Student: The target is a DUF3990 domain-containing protein from Alphaproteobacteria.

Target sequence: MSRHATSFVLGYHGCRREVAARIIAGGLDLDHSDKDYDWLGSGAYFWESDFHRASEWAEFKFKSEAAVIGAVIDLGNCLDLVNRHDLEVVRAAHGKFLDFCTSTQSPVPQNLDLRADPHGDKLLRKLDCAVINFLNNSLDAYDKTTAYDTVRGMFVEGGALYDGSGFREKSHVQIAVRNNNVIKGYFVPRIA

Starting binder: MKEKDRKKLRKLHKKFLKYLTKAKKLQAKGKTKDPKTLKLKKEAREKYAEFNKEVKEVKKRERQ

The predicted pose of the binder on its target:
Amino acid sequence: MSRHATSFVLGYHGCRREVAARIIAGGLDLDHSDKDYDWLGSGAYFWESDFHRASEWAEFKFKSEAAVIGAVIDLGNCLDLVNRHDLEVVRAAHGKFLDFCTSTQSPVPQNLDLRADPHGDKLLRKLDCAVINFLNNSLDAYDKTTAYDTVRGMFVEGGALYDGSGFREKSHVQIAVRNNNVIKGYFVPRIA
Amino acid sequence: MKEKDRKKLRKLHKKFLKYLTKAKKLQAKGKTKDPKTLKLKKEAREKYAEFNKEVKEVKKRERQ
């Protein structure tokens, strides 16, 4: 497992104004997403350091009711998908997950496009979600010292930023918080 | 996580692995289509689903 010595990051979460107000007042904590297509598995989801992207998503989803909260997150024991060792942990988990599926004649979930996605972004990441949850749910059951507090990854999305570019125009870093105790505080982001 | 809850999760996961292992052993003996093998595969799938449901419930209780 990886642990960053300086692991506090800022995360931004889009939600309804009512939810934001309750969280800021201290009477509510964020609930976890358990959707079967959220690629980092079950957790509370944040954009790392990207208020603008969180705001765009919230406005699209909730319109006049949109809000964004900030969170100070201690990554803790982080499954970091830009780390080679952590990528190999996930590769091994995929192997075990595939063995389960084939041995029980279960369909292997697939990463899928939304209906009209011209870039093939696979926004419905059911395979990745299943693999991450397969790994993490088993770790949670056996040893609290090996459980991951967070999962972090770069979601590569959109068309090429410019002709011939390897950068994709909507790429962003997401954090799924699996242990809300690593959220050290919530705040109202200031508009710059 | 309370140790009581972790112990329950371990039991569910071990039972899942037990059914899976038994099904794989029968498949290795060429009994892939036998009713016993198919039942074990079904039980493995169901126990894995039960395990995941319990993980979600335990974690939800911990957040409250």

Tutor: All structures and binding effects here are computed estimates that only experiments could confirm.

Student: What happens in the first step, with p.Arg6Tyr and p.Lys59Leu in the binder?

Tutor: The pair is predicted to diminish binding sharply. Tyr6, on helix 1, still rests against target Ala141 and Lys144, but lacks arginine's hydrogen bond to the target's Asp140 backbone. Uncharged Leu59, on helix 2, gives up a salt bridge to that same aspartate. Either loss could be responsible.

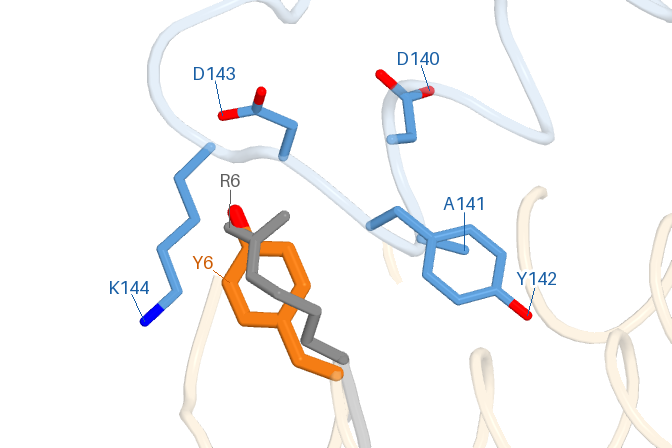
The p.Arg6Tyr site beside target Asp140, Ala141 and Lys144, with the old side chain gray, the new one orange and target residues blue. Throughout, dashed lines are the polar contacts of just the one model drawn; the description keeps to bonds found in a majority of the models.

Student: What about p.Tyr48Met with p.Phe51Leu?

Tutor: This variant badly underperforms in silico, and no reliable complex emerges. In the parent sequence, Tyr48 lies against target Phe100 and Phe134, and Phe51 against target Asn137 and Ala141. Methionine and leucine are hydrophobic too, but may not cover those surfaces as broad rings do.

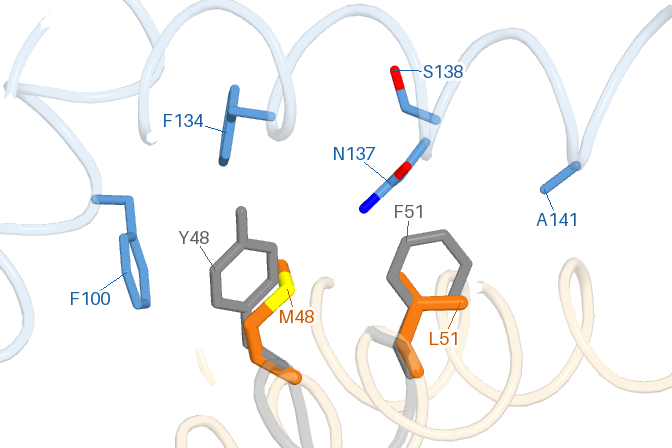
Mutations p.Tyr48Met and p.Phe51Leu overlaid on the parent's pose, near target Phe100, Phe134, Asn137 and Ala141.

Student: And p.Ala44Ser with p.Lys59Arg?

Tutor: Together they are predicted to boost binding, and both enter the parent sequence. Arg59 keeps the salt bridge to target Asp140, while also leaning on target Arg178 and hydrogen-bonding to its backbone, despite their like charges. Ser44 only grazes target Phe100 and Thr104, so arginine's branched, donor-rich tip is the likelier contributor, though it isn't tested alone.

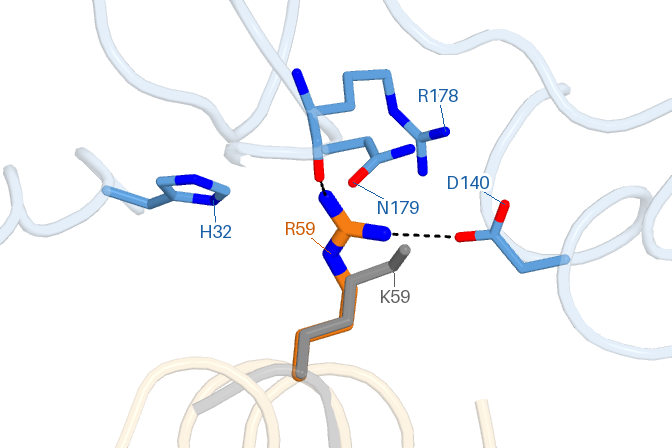
Mutation p.Lys59Arg with target His32, Asp140 and Arg178.

Student: How do p.Lys24Ala, p.Lys41Met and p.Val55Leu fare?

Tutor: Predicted binding falls steeply. Shortening Lys24 in helix 1 removes its salt bridge to target Asp99. Met41 spreads from target Thr104 onto Ser103 and Gln105, and Leu55 still meets target Asn137, but binder Arg59 loses its hold on target Arg178. The extra nonpolar contact apparently cannot make up for these losses.

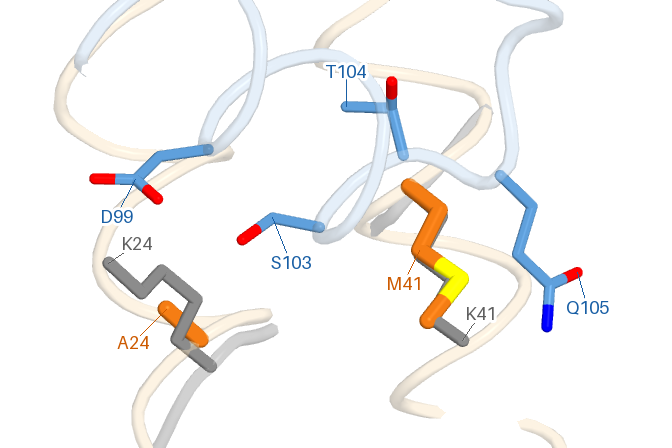
Mutations p.Lys41Met and p.Lys24Ala near target Asp99, Ser103, Thr104 and Gln105.

Student: What comes of p.Arg45His and p.Val55Ile, both in helix 2?

Tutor: They underperform severely in silico, leaving the binder's placement uncertain. Arg45 normally touches target Thr104 and Ser106 and hydrogen-bonds to the Thr104 backbone, while Val55 sits against target Asn137. Histidine's ring may fit poorly, or isoleucine may crowd its site, but there are no dependable new contacts to judge by.

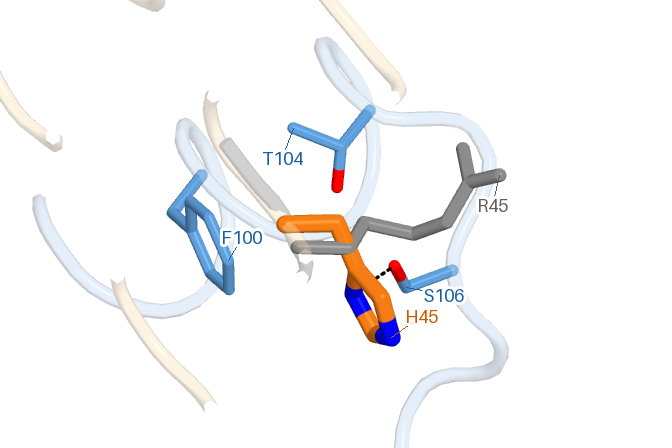
Mutation p.Arg45His beside target Phe100, Thr104 and Ser106.

Student: Suppose we take p.Arg6Lys and p.Val55Pro.

Tutor: That is predicted to diminish binding greatly, with no trustworthy binding mode. Lysine preserves the charge, though perhaps not Arg6's bond to the target's Asp140 backbone. Proline lacks a backbone amide hydrogen and could distort helix 2 where it meets target Asn137.

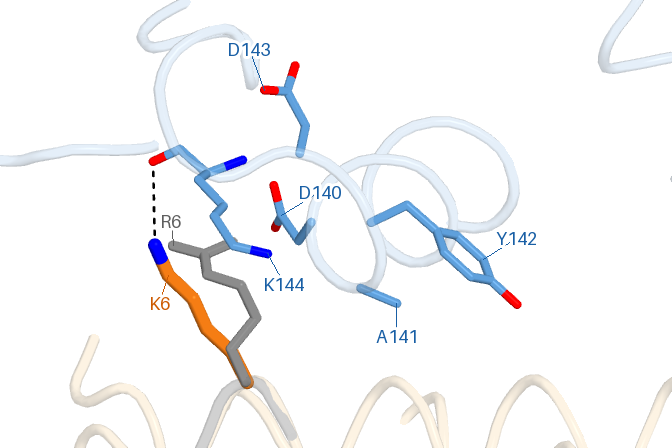
Mutation p.Arg6Lys near target Asp140, Ala141 and Lys144.

Student: What do p.Met1Ile, p.Gln27Asp and p.Ser44Glu do?

Tutor: The trio underperforms by a wide margin in silico. Ile1, at the binder's tip, gains contact with target Asp140, and Glu44 hydrogen-bonds to target Ser103, which Gln27 brushed and Asp27 no longer does. Meanwhile, three helix 1 contacts disappear: His13 with target Ser138, Leu20 with target Phe100, and Lys24's salt bridge with target Asp99. The added negative charges may be unsettling this acidic neighborhood.

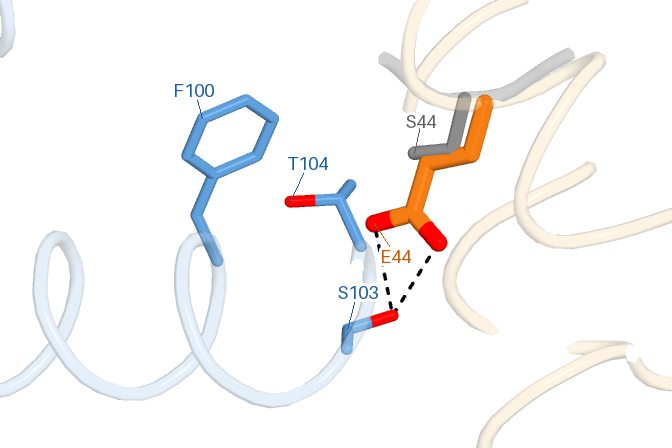
Mutation p.Ser44Glu with target Phe100, Ser103 and Thr104.

Student: And p.Arg6Gln alongside p.Leu9Met?

Tutor: Predicted binding is essentially unchanged, so the parent sequence stays. Gln6 loses touch with target Lys144 but retains the hydrogen bond to the target's Asp140 backbone, and Met9 covers target Ala141 as leucine did. This suggests that position 6 can do without a positive charge if it still donates that bond.

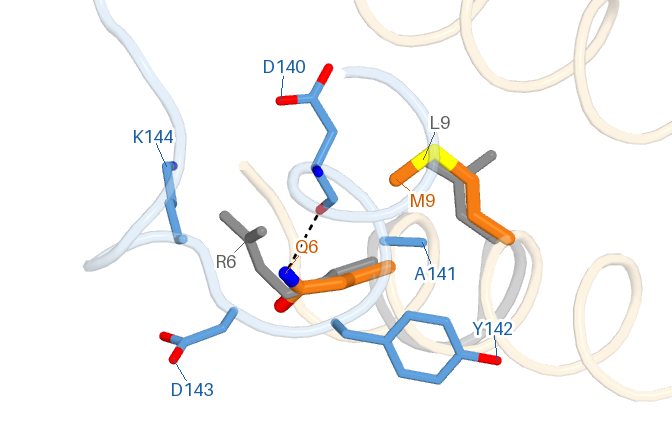
Mutations p.Arg6Gln and p.Leu9Met beside target Asp140, Ala141 and Lys144.

Student: How about p.Arg6Asp, p.His13Ile and p.Gln27Thr?

Tutor: A large drop in binding is predicted, and the model cannot place the binder convincingly. Asp6 is a poor hydrogen-bond donor and would bring negative charge toward target Asp140. Isoleucine cannot reproduce His13's hydrogen bond to target Tyr142. Gln27 only skimmed target Ser103, so threonine's part is unclear.

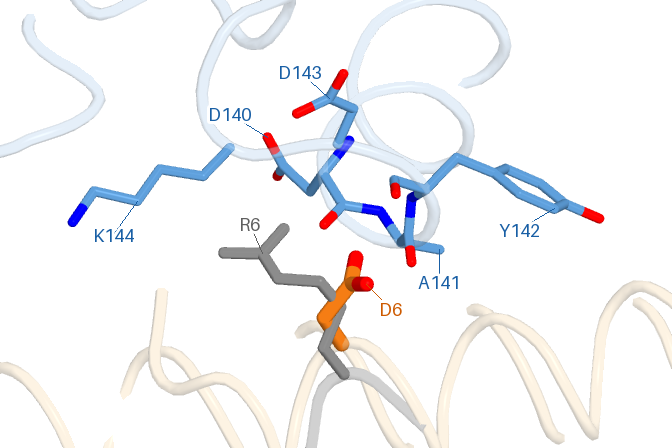
Mutation p.Arg6Asp overlaid on the parent's pose, near target Asp140, Ala141 and Lys144.

Student: What is the effect of p.Arg10Pro, p.Leu20Ala and p.Arg63Asn?

Tutor: They perform about as well as the parent sequence in silico and aren't adopted. Pro10 still touches target Tyr142, though no longer Ala141, and Ala20 still reaches target Phe100. At the end of helix 2, Asn63 exchanges arginine's salt bridge to target Asp31 and hydrogen bond to His32 for hydrogen bonds with target Arg178 and Asn180. Those may offset the losses, including any strain from proline.

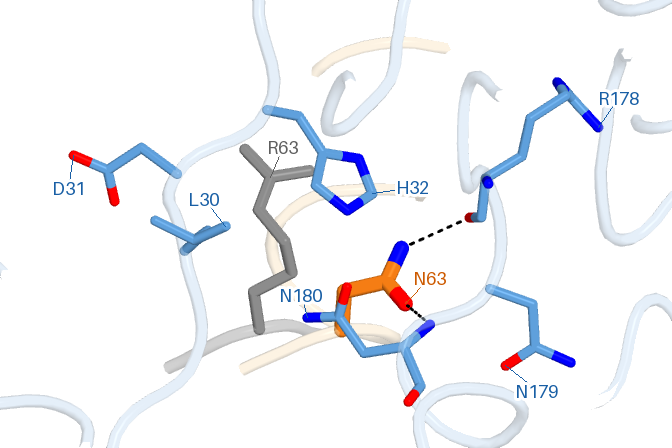
Mutation p.Arg63Asn among target Asp31, His32, Arg178 and Asn180.

Student: What if p.Leu20Ala comes with p.Gln27Phe and p.Arg59Gln?

Tutor: That combination is predicted to diminish binding drastically, with no credible docked arrangement. Ala20 was tolerated in the previous step, so suspicion falls on the others. Neutral Gln59 cannot form Arg59's salt bridge with target Asp140, and Phe27 adds a bulky ring near target Ser103.

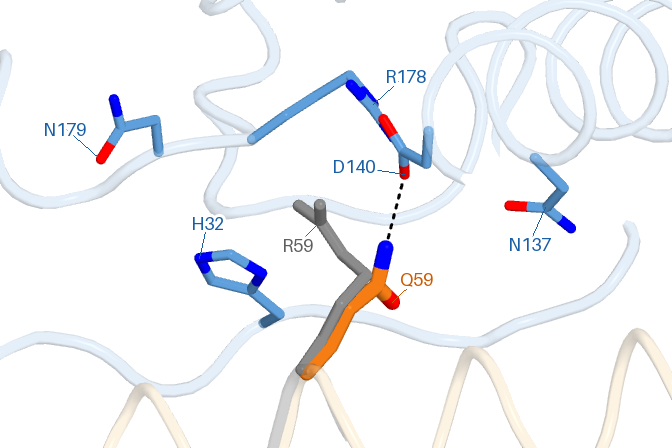
Mutation p.Arg59Gln with target His32, Asp140 and Arg178.

Student: And p.Leu20Phe, p.Asp34Glu and p.Arg59Lys?

Tutor: In silico, they underperform heavily. Phe20 extends from target Phe100 onto Asp99 and Ser103, while the binder's loop residue 34 makes no lasting contact either way. Lys59 keeps the salt bridge to target Asp140 but loses the bond to the target's Arg178 backbone, and binder Arg63 loses its pairing with target Asp31. This fits a preference for arginine at 59, although the larger Phe20 may also hurt.

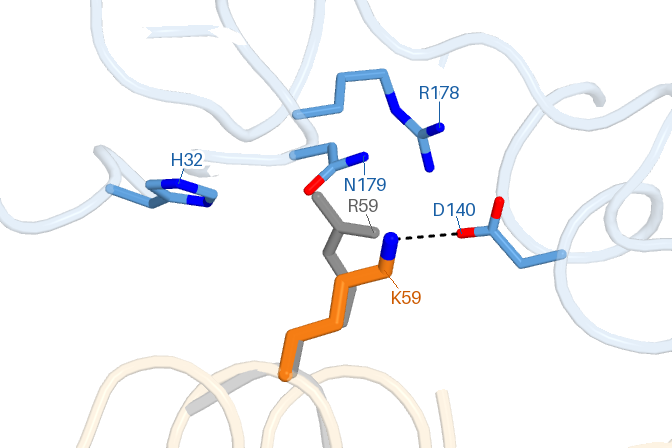
Mutation p.Arg59Lys near target His32, Asp140 and Arg178.

Student: Where do p.His13Gln, p.Gln27Arg and p.Lys56Met lead?

Tutor: They are predicted to diminish binding. His13 nestled against target Ser138 and Tyr142 and hydrogen-bonded to the tyrosine, whereas Gln13 only bonds to Ser138. Binder Leu20 also slips from target Phe100 to Ser103. Arg27 scarcely reaches target Ser103, and Met56 touches target Asp34 as lysine did, minus the complementary charge. Losing the histidine ring is one plausible cause.

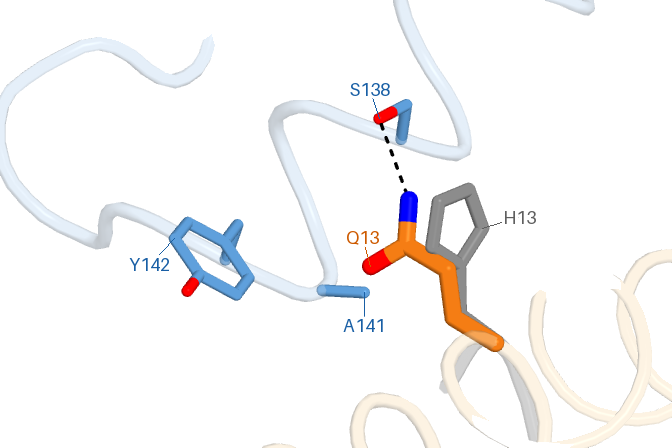
Mutation p.His13Gln beside target Ser138, Ala141 and Tyr142.

Student: What about p.Ala23Val, p.Arg45Ile and p.Glu54Ala?

Tutor: This variant outperforms the parent sequence in silico, and all three are kept. Ile45 gives up the hydrogen bond to the target's Thr104 backbone but lies against both Thr104 and Phe100, a surface that plausibly suits a branched hydrophobic side chain. Val23 just grazes target Ser103, and position 54 has no steady target contact before or after. New hydrogen bonds also link binder Arg10, Gln27 and Lys41 to target Ala141, Ser103 and Gln105, respectively, so the credit cannot go to one mutation.

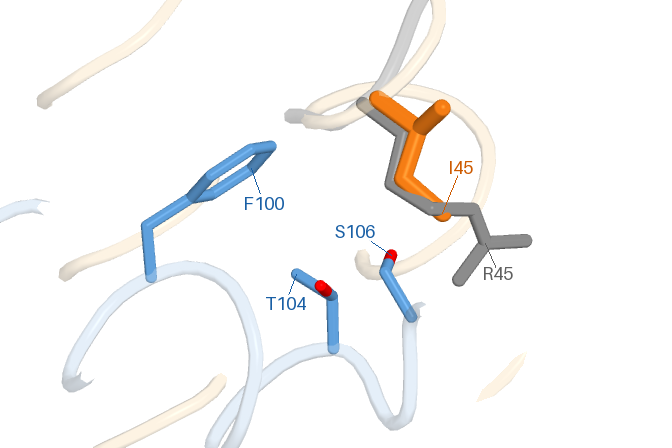
Mutation p.Arg45Ile with target Phe100, Thr104 and Ser106.

Student: And p.Gln27Met with p.Phe51Asp?

Tutor: The pair is predicted to diminish binding profoundly, and no dependable complex forms in the model. Methionine cannot supply Gln27's hydrogen bond to the target's Ser103 backbone. Asp51 puts a small charged group where a ring covered target Asn137 and Ala141, which is probably costly to bury.

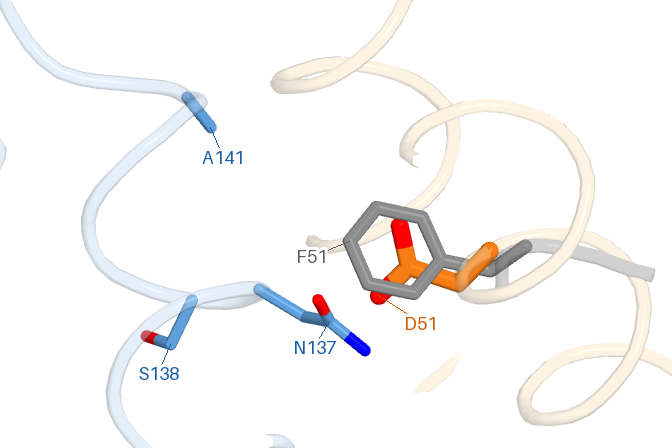
Mutation p.Phe51Asp near target Asn137, Ser138 and Ala141.

Student: Which design is best overall?

Tutor: The one carrying p.Ala23Val, p.Ala44Ser, p.Arg45Ile, p.Glu54Ala and p.Lys59Arg. It outperforms the starting binder in silico, with a confidently modelled interface.

Its sequence: MKEKDRKKLRKLHKKFLKYLTKVKKLQAKGKTKDPKTLKLKKESIEKYAEFNKAVKEVRKRERQ

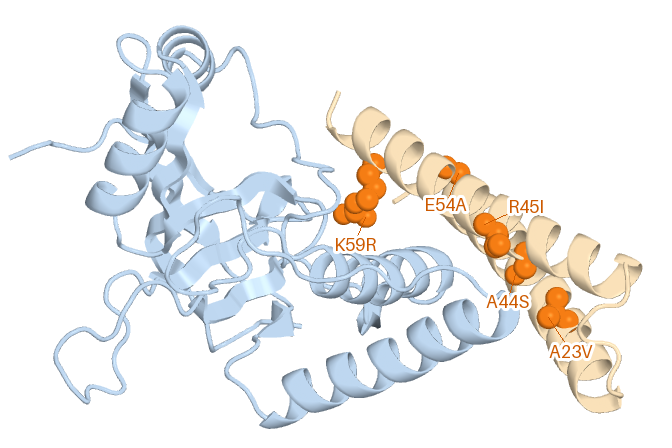
The whole final complex, with the target pale blue, the binder pale orange and side chains that differ from the start as orange spheres.

Student: So what does this target want from a binder?

Tutor: The predictions favor a hydrophobic center ringed by polar anchors, though mutations always came in groups, so individual roles are inferred. Binder Phe16, Leu20, Ile45 and Tyr48 gather around target Phe100, with the two aromatics also meeting Phe134. Binder Phe51 and Val55 cover target Asn137, which Asn52 hydrogen-bonds.

Around that center, the predictions favor arginine at 59 for target Asp140 and Arg178, lysine at 24 for target Asp99, histidine at 13 for target Tyr142, and glutamine at 27 for the target's Ser103 backbone. Position 6 suits a donor to the target's Asp140 backbone, such as arginine or glutamine. Positions 9, 10 and 63 appear more forgiving.

They argue against removing the rings at 48 and 51, neutralizing 24 or 59, replacing Val55 with proline or something larger, and adding acidic side chains at 6, 27, 44 or 51.